The target is a PemK/MazF family toxin.

Target sequence: MRKGEVWVYYDRDSQKLRPAVVVGNKLLETDNDVVIAKLTSHEPRNEYDIKLEKWKEYGLRNESTVRCSKLFTLKEHELRFYVAQIDEEMTEKIKQTITRYILD

Starting minibinder sequence: GKEKEKIAKELIKEVKEMPGINEDVKKFLEIAEKNAKKALNLLQLYAQYINDGKPLESEEERLEIVRKILSGEIPMPPGARKAMERELEELQ

Here is the predicted structure of the unmutated complex.
């Protein structure tokens, strides 16, 4: 799995399959963890939300916003299937926004 | 198990015999046929995803959606289709 990939996982809060962006993929010797940022169909609600204007070109089903403040650690196998790839420029912007969120 | 494999192979055969399926669908079907149970599992997850992430009410309804995906009536994004093809071809 690579940063900027969009995968579907089971979201226990909403009790349905949801898309998420892989933002952390460093594998440690004893860990098979990935970090994801949630995707939502809502417009951005704060400065850490990024609207994906090119959502259709990426292969997403709907208009999508990356919630850079909604970070979760999952096991690799919890990502059920691949959906899309966000481009390199936007992936970098997402990473920088997450970093800013954590440091602020 | 063996029942799901039989169902998967029958669905793939049914769709392969349909007139007018496009080349991308034909290629996918040939790959899926070689690993039919796994293909059905992945397509059922995709069917749930396009159903607002919620399980379909019945197996019959789920299989009907899968049939439509297999035939190309419900299009699958090329990136997702290619990723499934790679997964189905591995360790075969």
């Amino acid at each position: 799995m690579r940063k900027g990939e969009v995968w579907v996982y089971y979201d226990r809060d909403s009790q349905k399959l949801r898309p998420a962006v892989v933002v952390g993929n460093k594998l440690l010797e004893t860990d098979n963890d990935v970090v994801i940022a949630k995707l939502t169909s809502h417009e951005p609600r704060n400065e850490y939300d990024i609207k994906l204007e090119k959502w259709k070109e990426y292969g997403l089903r709907n208009e999508s916003t990356v919630r850079c403040s909604k970070l979760f650690t999952l096991k690799e196998h919890e990502l059920r299937f691949y959906v899309a790839q966000i481009d390199e420029e936007m992936t970098e912007k997402i990473k920088q926004t997450i970093t800013r969120y954590i440091l602020d | 198990g063996k029942e799901k494999e039989k169902i998967a192979k029958e669905l793939i055969k049914e769709v392969k015999e349909m007139p007018g399926i496009n080349e991308d669908v034909k290629k996918f079907l040939e790959i899926a046929e070689k690993n039919a149970k796994k293909a059905l599992n992945l397509l059922q997850l995709y069917a749930q995803y396009i159903n607002d992430g919620k399980p379909l009410e019945s197996e019959e309804e789920r299989l009907e959606i899968v049939r439509k995906i297999l035939s190309g009536e419900i299009p699958m994004p090329p990136g997702a289709r290619k990723a499934m093809e790679r997964e189905l071809e591995e360790l075969q």

Nothing here is measured in a lab: the structures and outcomes are all computed predictions.

## Positions 49 and 54

The starting sequence is the first working design, and this variant changes its tyrosine 49 to alanine and lysine 54 to proline. Tyr49, on binder helix 3, rests against target Val8, Arg61, Phe81 and Val83, while Lys54, in the following loop, touches target Lys16.

The variant behaves in prediction as a severely compromised binder, with no reliable placement on the target. Losing a ring that spans four target residues is a likely cause, although proline may also distort the loop.

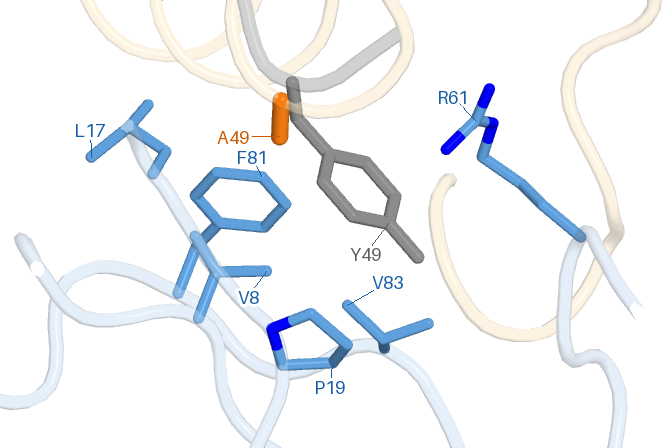
Tyrosine 49 to alanine, overlaid on the earlier pose, with the old side chain gray, the new one orange, and target residues including Val8, Arg61 and Phe81 blue. The close-ups each come from a single predicted structure, whose polar contacts are dashed; the text follows the consensus of the predictions, so the two can differ.

## Positions 50 and 53

This variant changes isoleucine 50 to valine and glycine 53 to leucine. Ile50, on helix 3, grazes target Arg61, and loop residue Gly53 forms a backbone-to-backbone hydrogen bond with target Leu17.

If these mutations go ahead, the working design is predicted to remain much the better binder. No dependable complex emerges. Glycine allows backbone angles that leucine disfavors, so the loop may lose its shape, though valine could contribute.

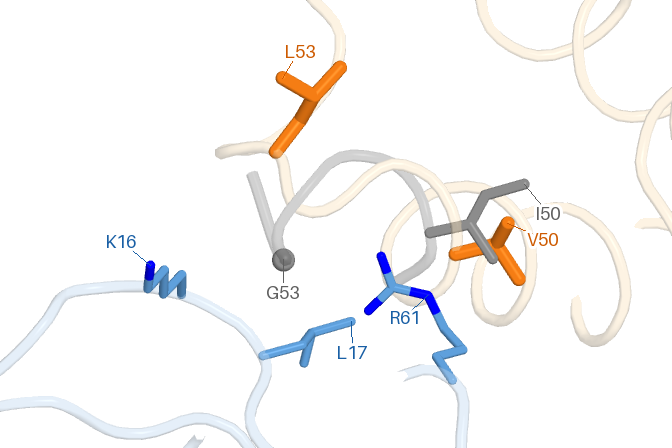
Glycine 53 to leucine and isoleucine 50 to valine, overlaid on the earlier pose near target Lys16, Leu17 and Arg61.

## Glutamine at 45

The mutation is leucine 45 to glutamine, at a helix 3 position lying against target Phe81.

Predicted binding is diminished in this mutant. Gln45 still meets Phe81, and binder Ile50 gains packing and a backbone hydrogen bond with target Arg61. Those gains apparently cannot offset placing a polar amide against a hydrophobic ring.

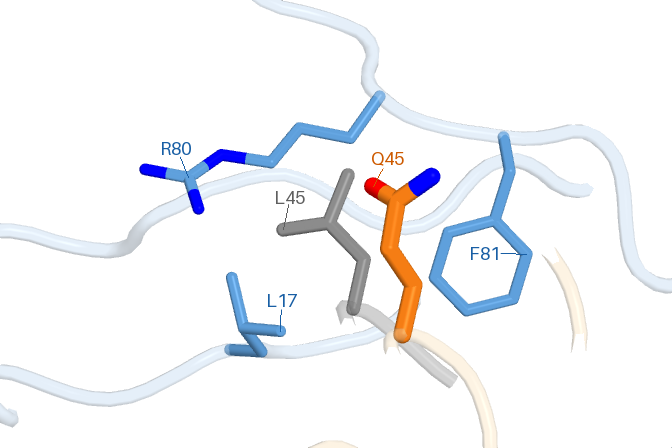
Leucine 45 to glutamine, with target Leu17, Arg80 and Phe81.

## Arginine at 45

Changing leucine 45 to arginine alters the same contact with target Phe81.

The binder bearing arginine is predicted to fall far short of the working design, and its position on the target becomes uncertain. A long, charged side chain probably suits this hydrophobic spot poorly, and nearby target Arg80 may repel it.

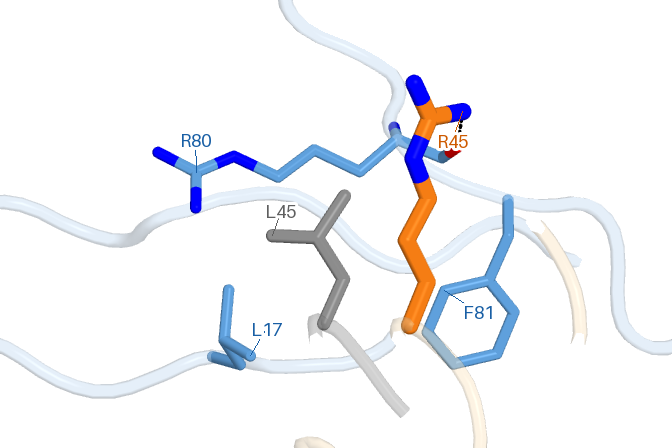
Leucine 45 to arginine, with target Leu17, Arg80 and Phe81.

## Positions 50 and 62

This variant changes isoleucine 50 to leucine and arginine 62 to glutamine. Ile50 only brushes target Arg61, and Arg62, on helix 4, makes no lasting target contact.

Judged against the working design, the variant's predicted hold is firmer, and both mutations are carried forward. Neither new residue adds a contact, but binder Tyr49 gains a hydrogen bond to the backbone of target Arg61. Helix 3 may settle more favorably, though either mutation could be responsible.

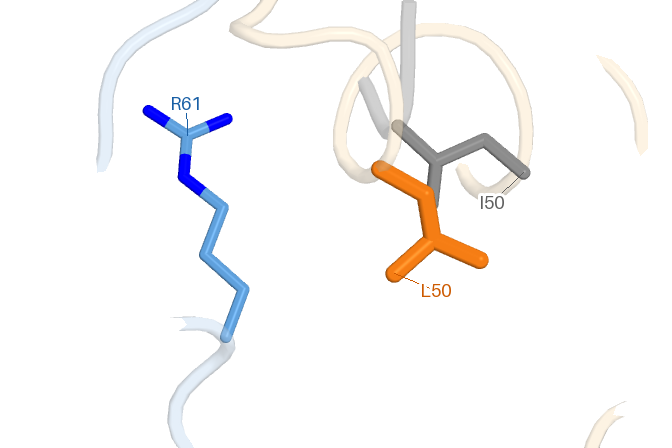
Isoleucine 50 to leucine, beside target Arg61.

## Positions 46 and 83

The mutations are tyrosine 46 to asparagine and alanine 83 to leucine. Tyr46, on helix 3, leans on target Phe81, and Ala83, on helix 5, meets target Tyr82.

The pair is expected to weaken binding greatly, leaving no trustworthy bound arrangement. Asparagine may cover Phe81 poorly, leucine may crowd Tyr82, or both.

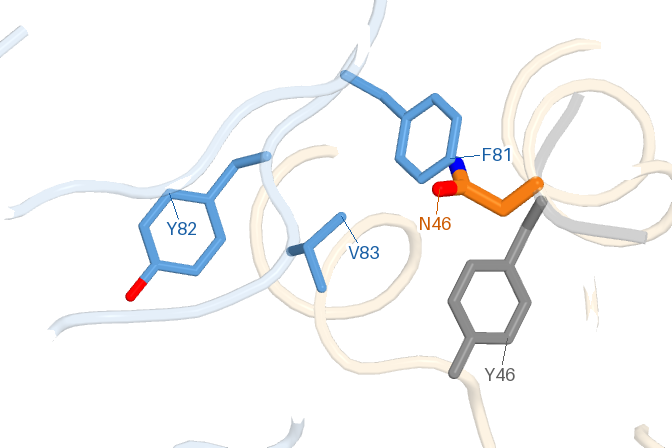
Tyrosine 46 to asparagine, overlaid on the earlier pose near target Phe81, Tyr82 and Val83.

## Isoleucine at 80

This variant changes alanine 80 to isoleucine, where helix 5 touches target Val83.

It behaves in prediction as an improved binder and becomes the working design. The contacts do not explain why: Ile80 has no consistent target partner in this structure, and binder Tyr49 loses its contact with target Val83.

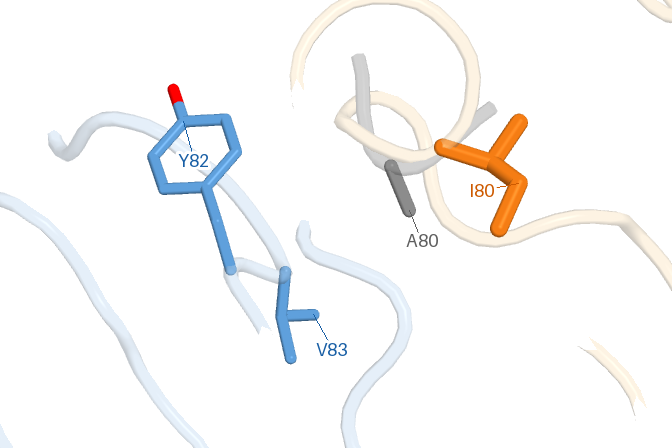
Alanine 80 to isoleucine, with target Tyr82 and Val83.

## Phenylalanine at 50

The mutation is leucine 50 to phenylalanine. In the current working design, Leu50 lies against target Arg61.

If this mutation goes ahead, the working design is expected to be the better binder by far. Phe50 still touches Arg61, so no lost contact accounts for the drop. A rigid ring may simply fit this space less well than leucine.

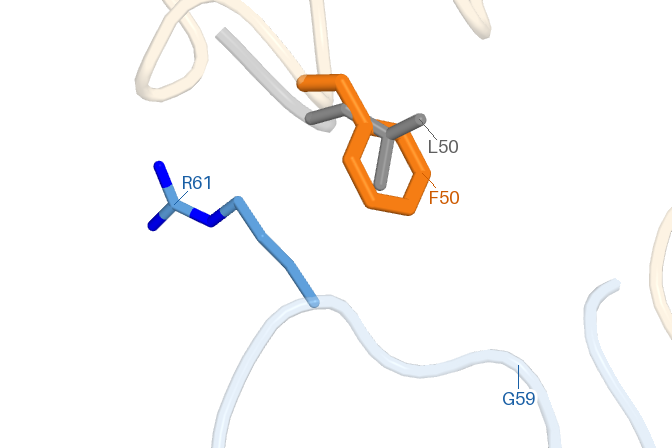
Leucine 50 to phenylalanine, with target Gly59 and Arg61.

## Positions 45 and 79

This variant changes leucine 45 to alanine and glycine 79 to serine. Leu45 contacts target Phe81, while Gly79, on helix 5, shares a backbone hydrogen bond with target Val83.

The mutant's modelled binding is diminished. Ala45 still touches target Phe81, now joined by binder Met84, but Ser79 only skims target Tyr82 and Val83. Target Arg61 loses its hydrogen bond with binder Tyr49 and its salt bridge with binder Asp52. This variant alone cannot assign the damage to either mutation.

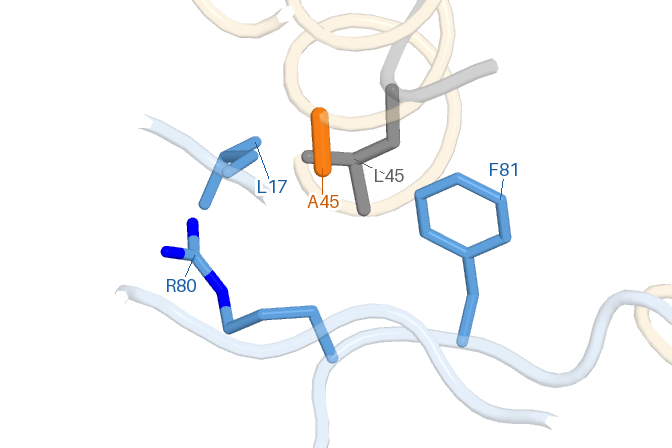
Leucine 45 to alanine, with target Leu17, Arg80 and Phe81.

## Isoleucine at 79

Changing glycine 79 to isoleucine replaces the residue whose backbone bonds to target Val83.

The binder bearing isoleucine is predicted to underperform the working design badly. Ile79 contacts target Tyr82 and Ala84, but the backbone bond disappears. Binder Tyr49 regains target Val83 while losing its hydrogen bond to target Arg61. The branched side chain probably props the two backbones apart.

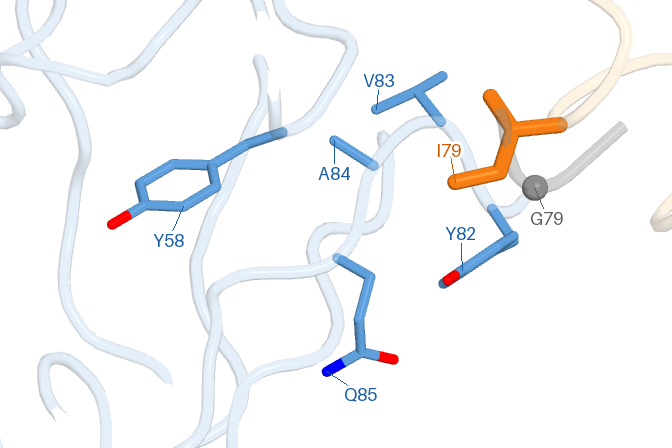
Glycine 79 to isoleucine, with target Tyr58, Tyr82, Val83 and Ala84.

## Positions 48 and 78

The mutations are glutamine 48 to glycine and proline 78 to phenylalanine. Gln48, on helix 3, meets target Leu17, and Pro78, on helix 5, sits against target Tyr58 and Ala84.

Compared with the working design, the variant's computed hold is much looser. Gly48 scarcely reaches Leu17, and Phe78 finds no stable partner. Both positions give up packing, and glycine may also destabilize helix 3.

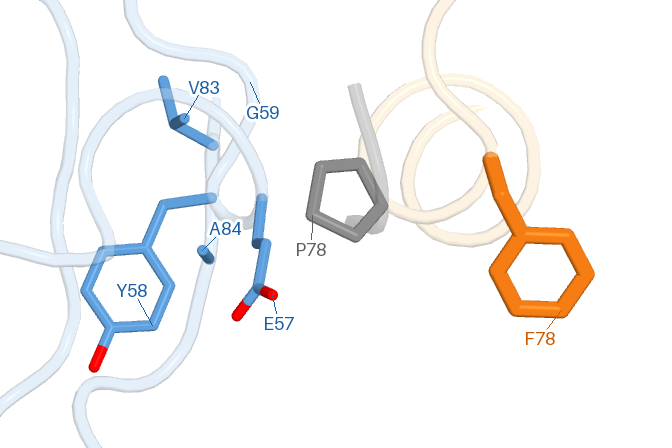
Proline 78 to phenylalanine, with target Tyr58, Gly59 and Ala84.

## Positions 50 and 79

This variant changes leucine 50 to tryptophan and glycine 79 to phenylalanine. Leu50 rests on target Arg61, and Gly79 bonds to the backbone of target Val83.

These mutations are expected to weaken binding sharply, and the binder cannot be placed with confidence. Each position has already responded poorly to a bulky replacement, so crowding at either is plausible.

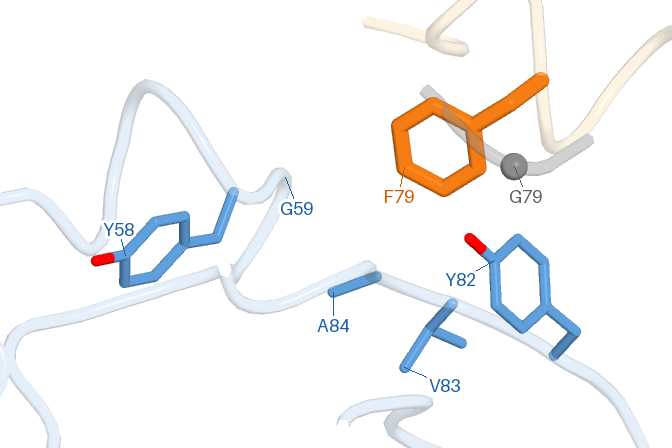
Glycine 79 to phenylalanine, with target Tyr58, Tyr82, Val83 and Ala84.

## Positions 49 and 82

The mutations are tyrosine 49 to arginine and lysine 82 to alanine. Tyr49 now contacts target Val8, Pro19, Leu60 and Arg61, and hydrogen-bonds to the Arg61 backbone. Lys82, on helix 5, lies against target Tyr82.

The variant is modelled as a heavily compromised binder with no settled pose. Arginine is probably a poor substitute for a ring in this largely hydrophobic site, although trimming Lys82 may add to the loss.

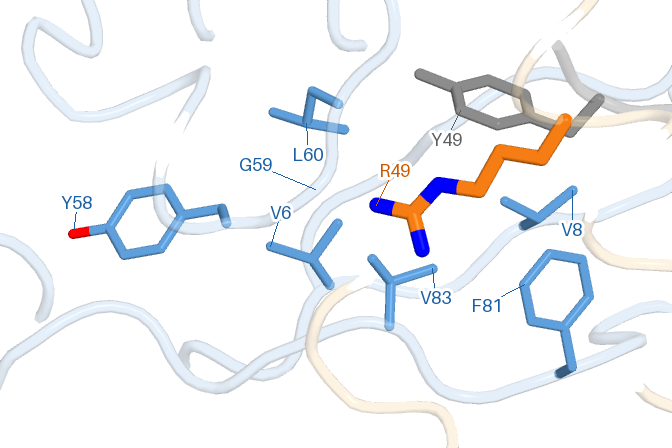
Tyrosine 49 to arginine, overlaid on the earlier pose near target Val8, Leu60, Phe81 and Val83.

## Alanine at 45

Here leucine 45 to alanine appears alone, shortening the side chain that meets target Phe81.

If it goes ahead, the working design is predicted to stay the better binder. Ala45 touches target Arg80 and Phe81, and binder Met84 also reaches Phe81, but a methyl group probably buries less of the ring than leucine does. This mutation could therefore explain the earlier loss when it was paired with Ser79.

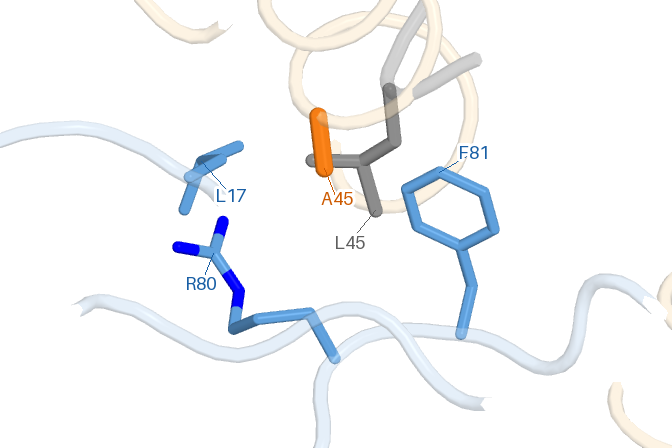
Leucine 45 to alanine as a single mutation, with target Leu17, Arg80 and Phe81.

## Positions 48 and 50

This variant changes glutamine 48 to isoleucine and leucine 50 to isoleucine. Gln48 contacts target Leu17, and Leu50 contacts target Arg61.

Predicted binding is reduced in the mutant. Ile48 keeps the Leu17 contact, but Ile50 no longer engages the target consistently. Leucine, branching farther from the backbone, may reach Arg61 more easily, though an effect of Ile48 cannot be excluded.

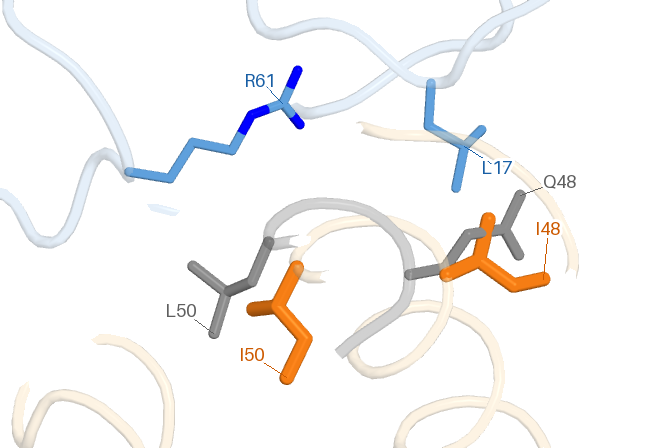
Glutamine 48 to isoleucine and leucine 50 to isoleucine, with target Leu17 and Arg61.

## Positions 79 and 83

The mutations are glycine 79 to serine and alanine 83 to glycine, both on helix 5. Gly79 bonds to the backbone of target Val83, and binder Ala83 touches target Tyr82.

The binder bearing both is predicted to outperform the working design, and replaces it. Ser79 hydrogen-bonds to the Val83 backbone and contacts target Ala84. Gly83 only grazes Tyr82, while binder Ile80 gains contact with target Phe81. Removing the methyl group at 83 may let the helix accommodate serine, but neither mutation is tested alone.

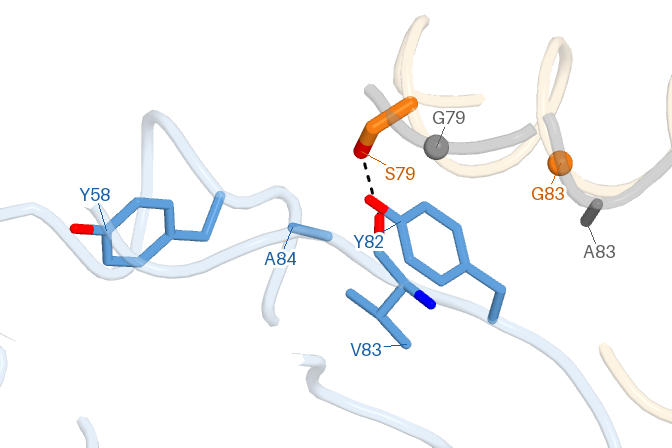
Glycine 79 to serine and alanine 83 to glycine, with target Tyr58, Tyr82, Val83 and Ala84.

## Positions 45 and 52

This variant changes leucine 45 to phenylalanine and aspartate 52 to glutamine. Leu45 meets target Phe81, and loop residue Asp52 forms salt bridges with target Lys16 and Arg61.

Judged against the working design, the predicted hold is neither firmer nor looser, and the pair is not kept. Phe45 spreads across target Leu17, Arg80 and Phe81, and binder Met84 reaches Phe81, but neutral Gln52 loses both salt bridges. Extra packing may balance the lost charge attraction.

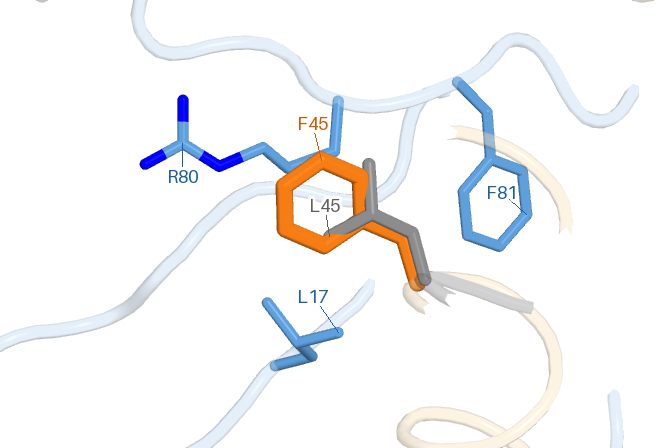
Leucine 45 to phenylalanine, with target Leu17, Arg80 and Phe81.

## Asparagine at 86

The mutation is arginine 86 to asparagine, at a helix 5 position in glancing contact with target Tyr82.

It is expected to leave binding about as it is, and is not carried forward. Asn86 makes no persistent target contact, suggesting that the original touch contributes little.

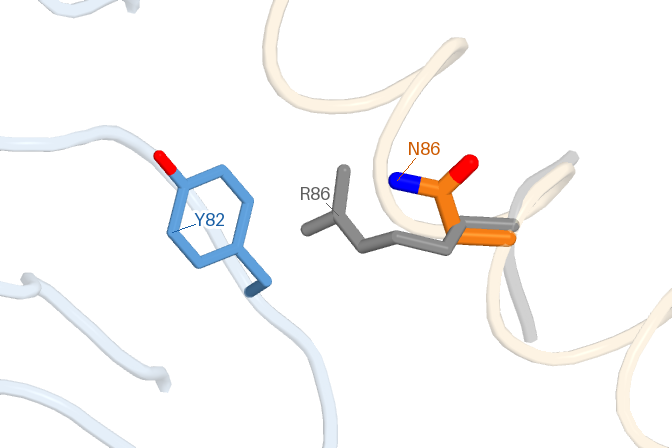
Arginine 86 to asparagine, near target Tyr82.

## Positions 46 and 80

This variant changes tyrosine 46 to phenylalanine and isoleucine 80 to leucine. Both original residues contact target Phe81, and Ile80 also touches target Val83.

It behaves in prediction as a compromised binder. Both replacements still meet Phe81, and Leu80 trades packing against Val83 for a backbone hydrogen bond with it. The missing hydroxyl or the altered branching could matter, but the contacts give no clear explanation.

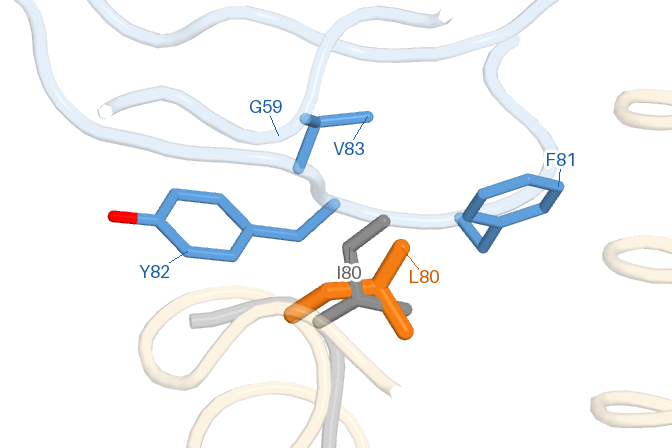
Isoleucine 80 to leucine, with target Gly59, Phe81, Tyr82 and Val83.

## The resulting design

The best design overall changes isoleucine 50 to leucine, arginine 62 to glutamine, glycine 79 to serine, alanine 80 to isoleucine and alanine 83 to glycine. It is predicted to bind far better than the start, with a confidently modelled interface.

Final sequence: GKEKEKIAKELIKEVKEMPGINEDVKKFLEIAEKNAKKALNLLQLYAQYLNDGKPLESEEEQLEIVRKILSGEIPMPPSIRKGMERELEELQ

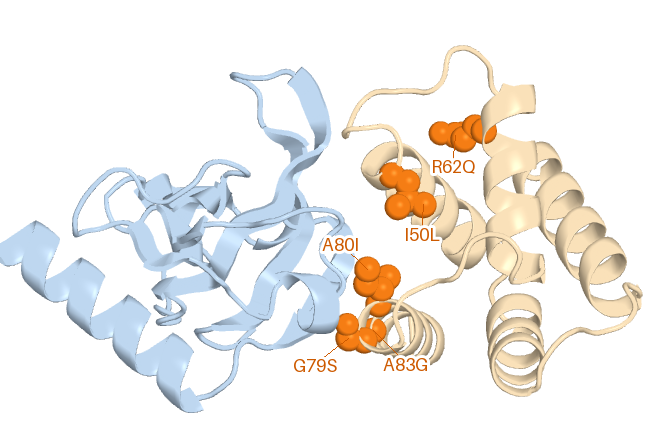
The final complex, with the target pale blue, the binder pale orange and side chains that differ from the start as orange spheres.

## What this target wants

The predictions favor hydrophobic cover over the target's strand residues, especially Phe81, supplied by binder Leu45, Tyr46, Tyr49 and Ile80. Position 45 prefers a sizeable nonpolar side chain to alanine, glutamine or arginine. Tyr49 also reaches target Val8 and bonds to the target Arg61 backbone, so it appears worth preserving, although it is only ever replaced alongside another mutation.

Around this patch, the favored design keeps Gln48 and Gly53 against target Leu17, and an acidic Asp52 between target Lys16 and Arg61. On helix 5, it retains Pro78 and pairs a small, hydrogen-bonding Ser79 with Gly83, close to the target strand carrying Tyr82, Val83 and Ala84. Leucine is the best-supported choice at binder position 50. The predictions argue against aromatic rings there, bulky side chains at 79, and stripping hydrophobic cover from target Phe81.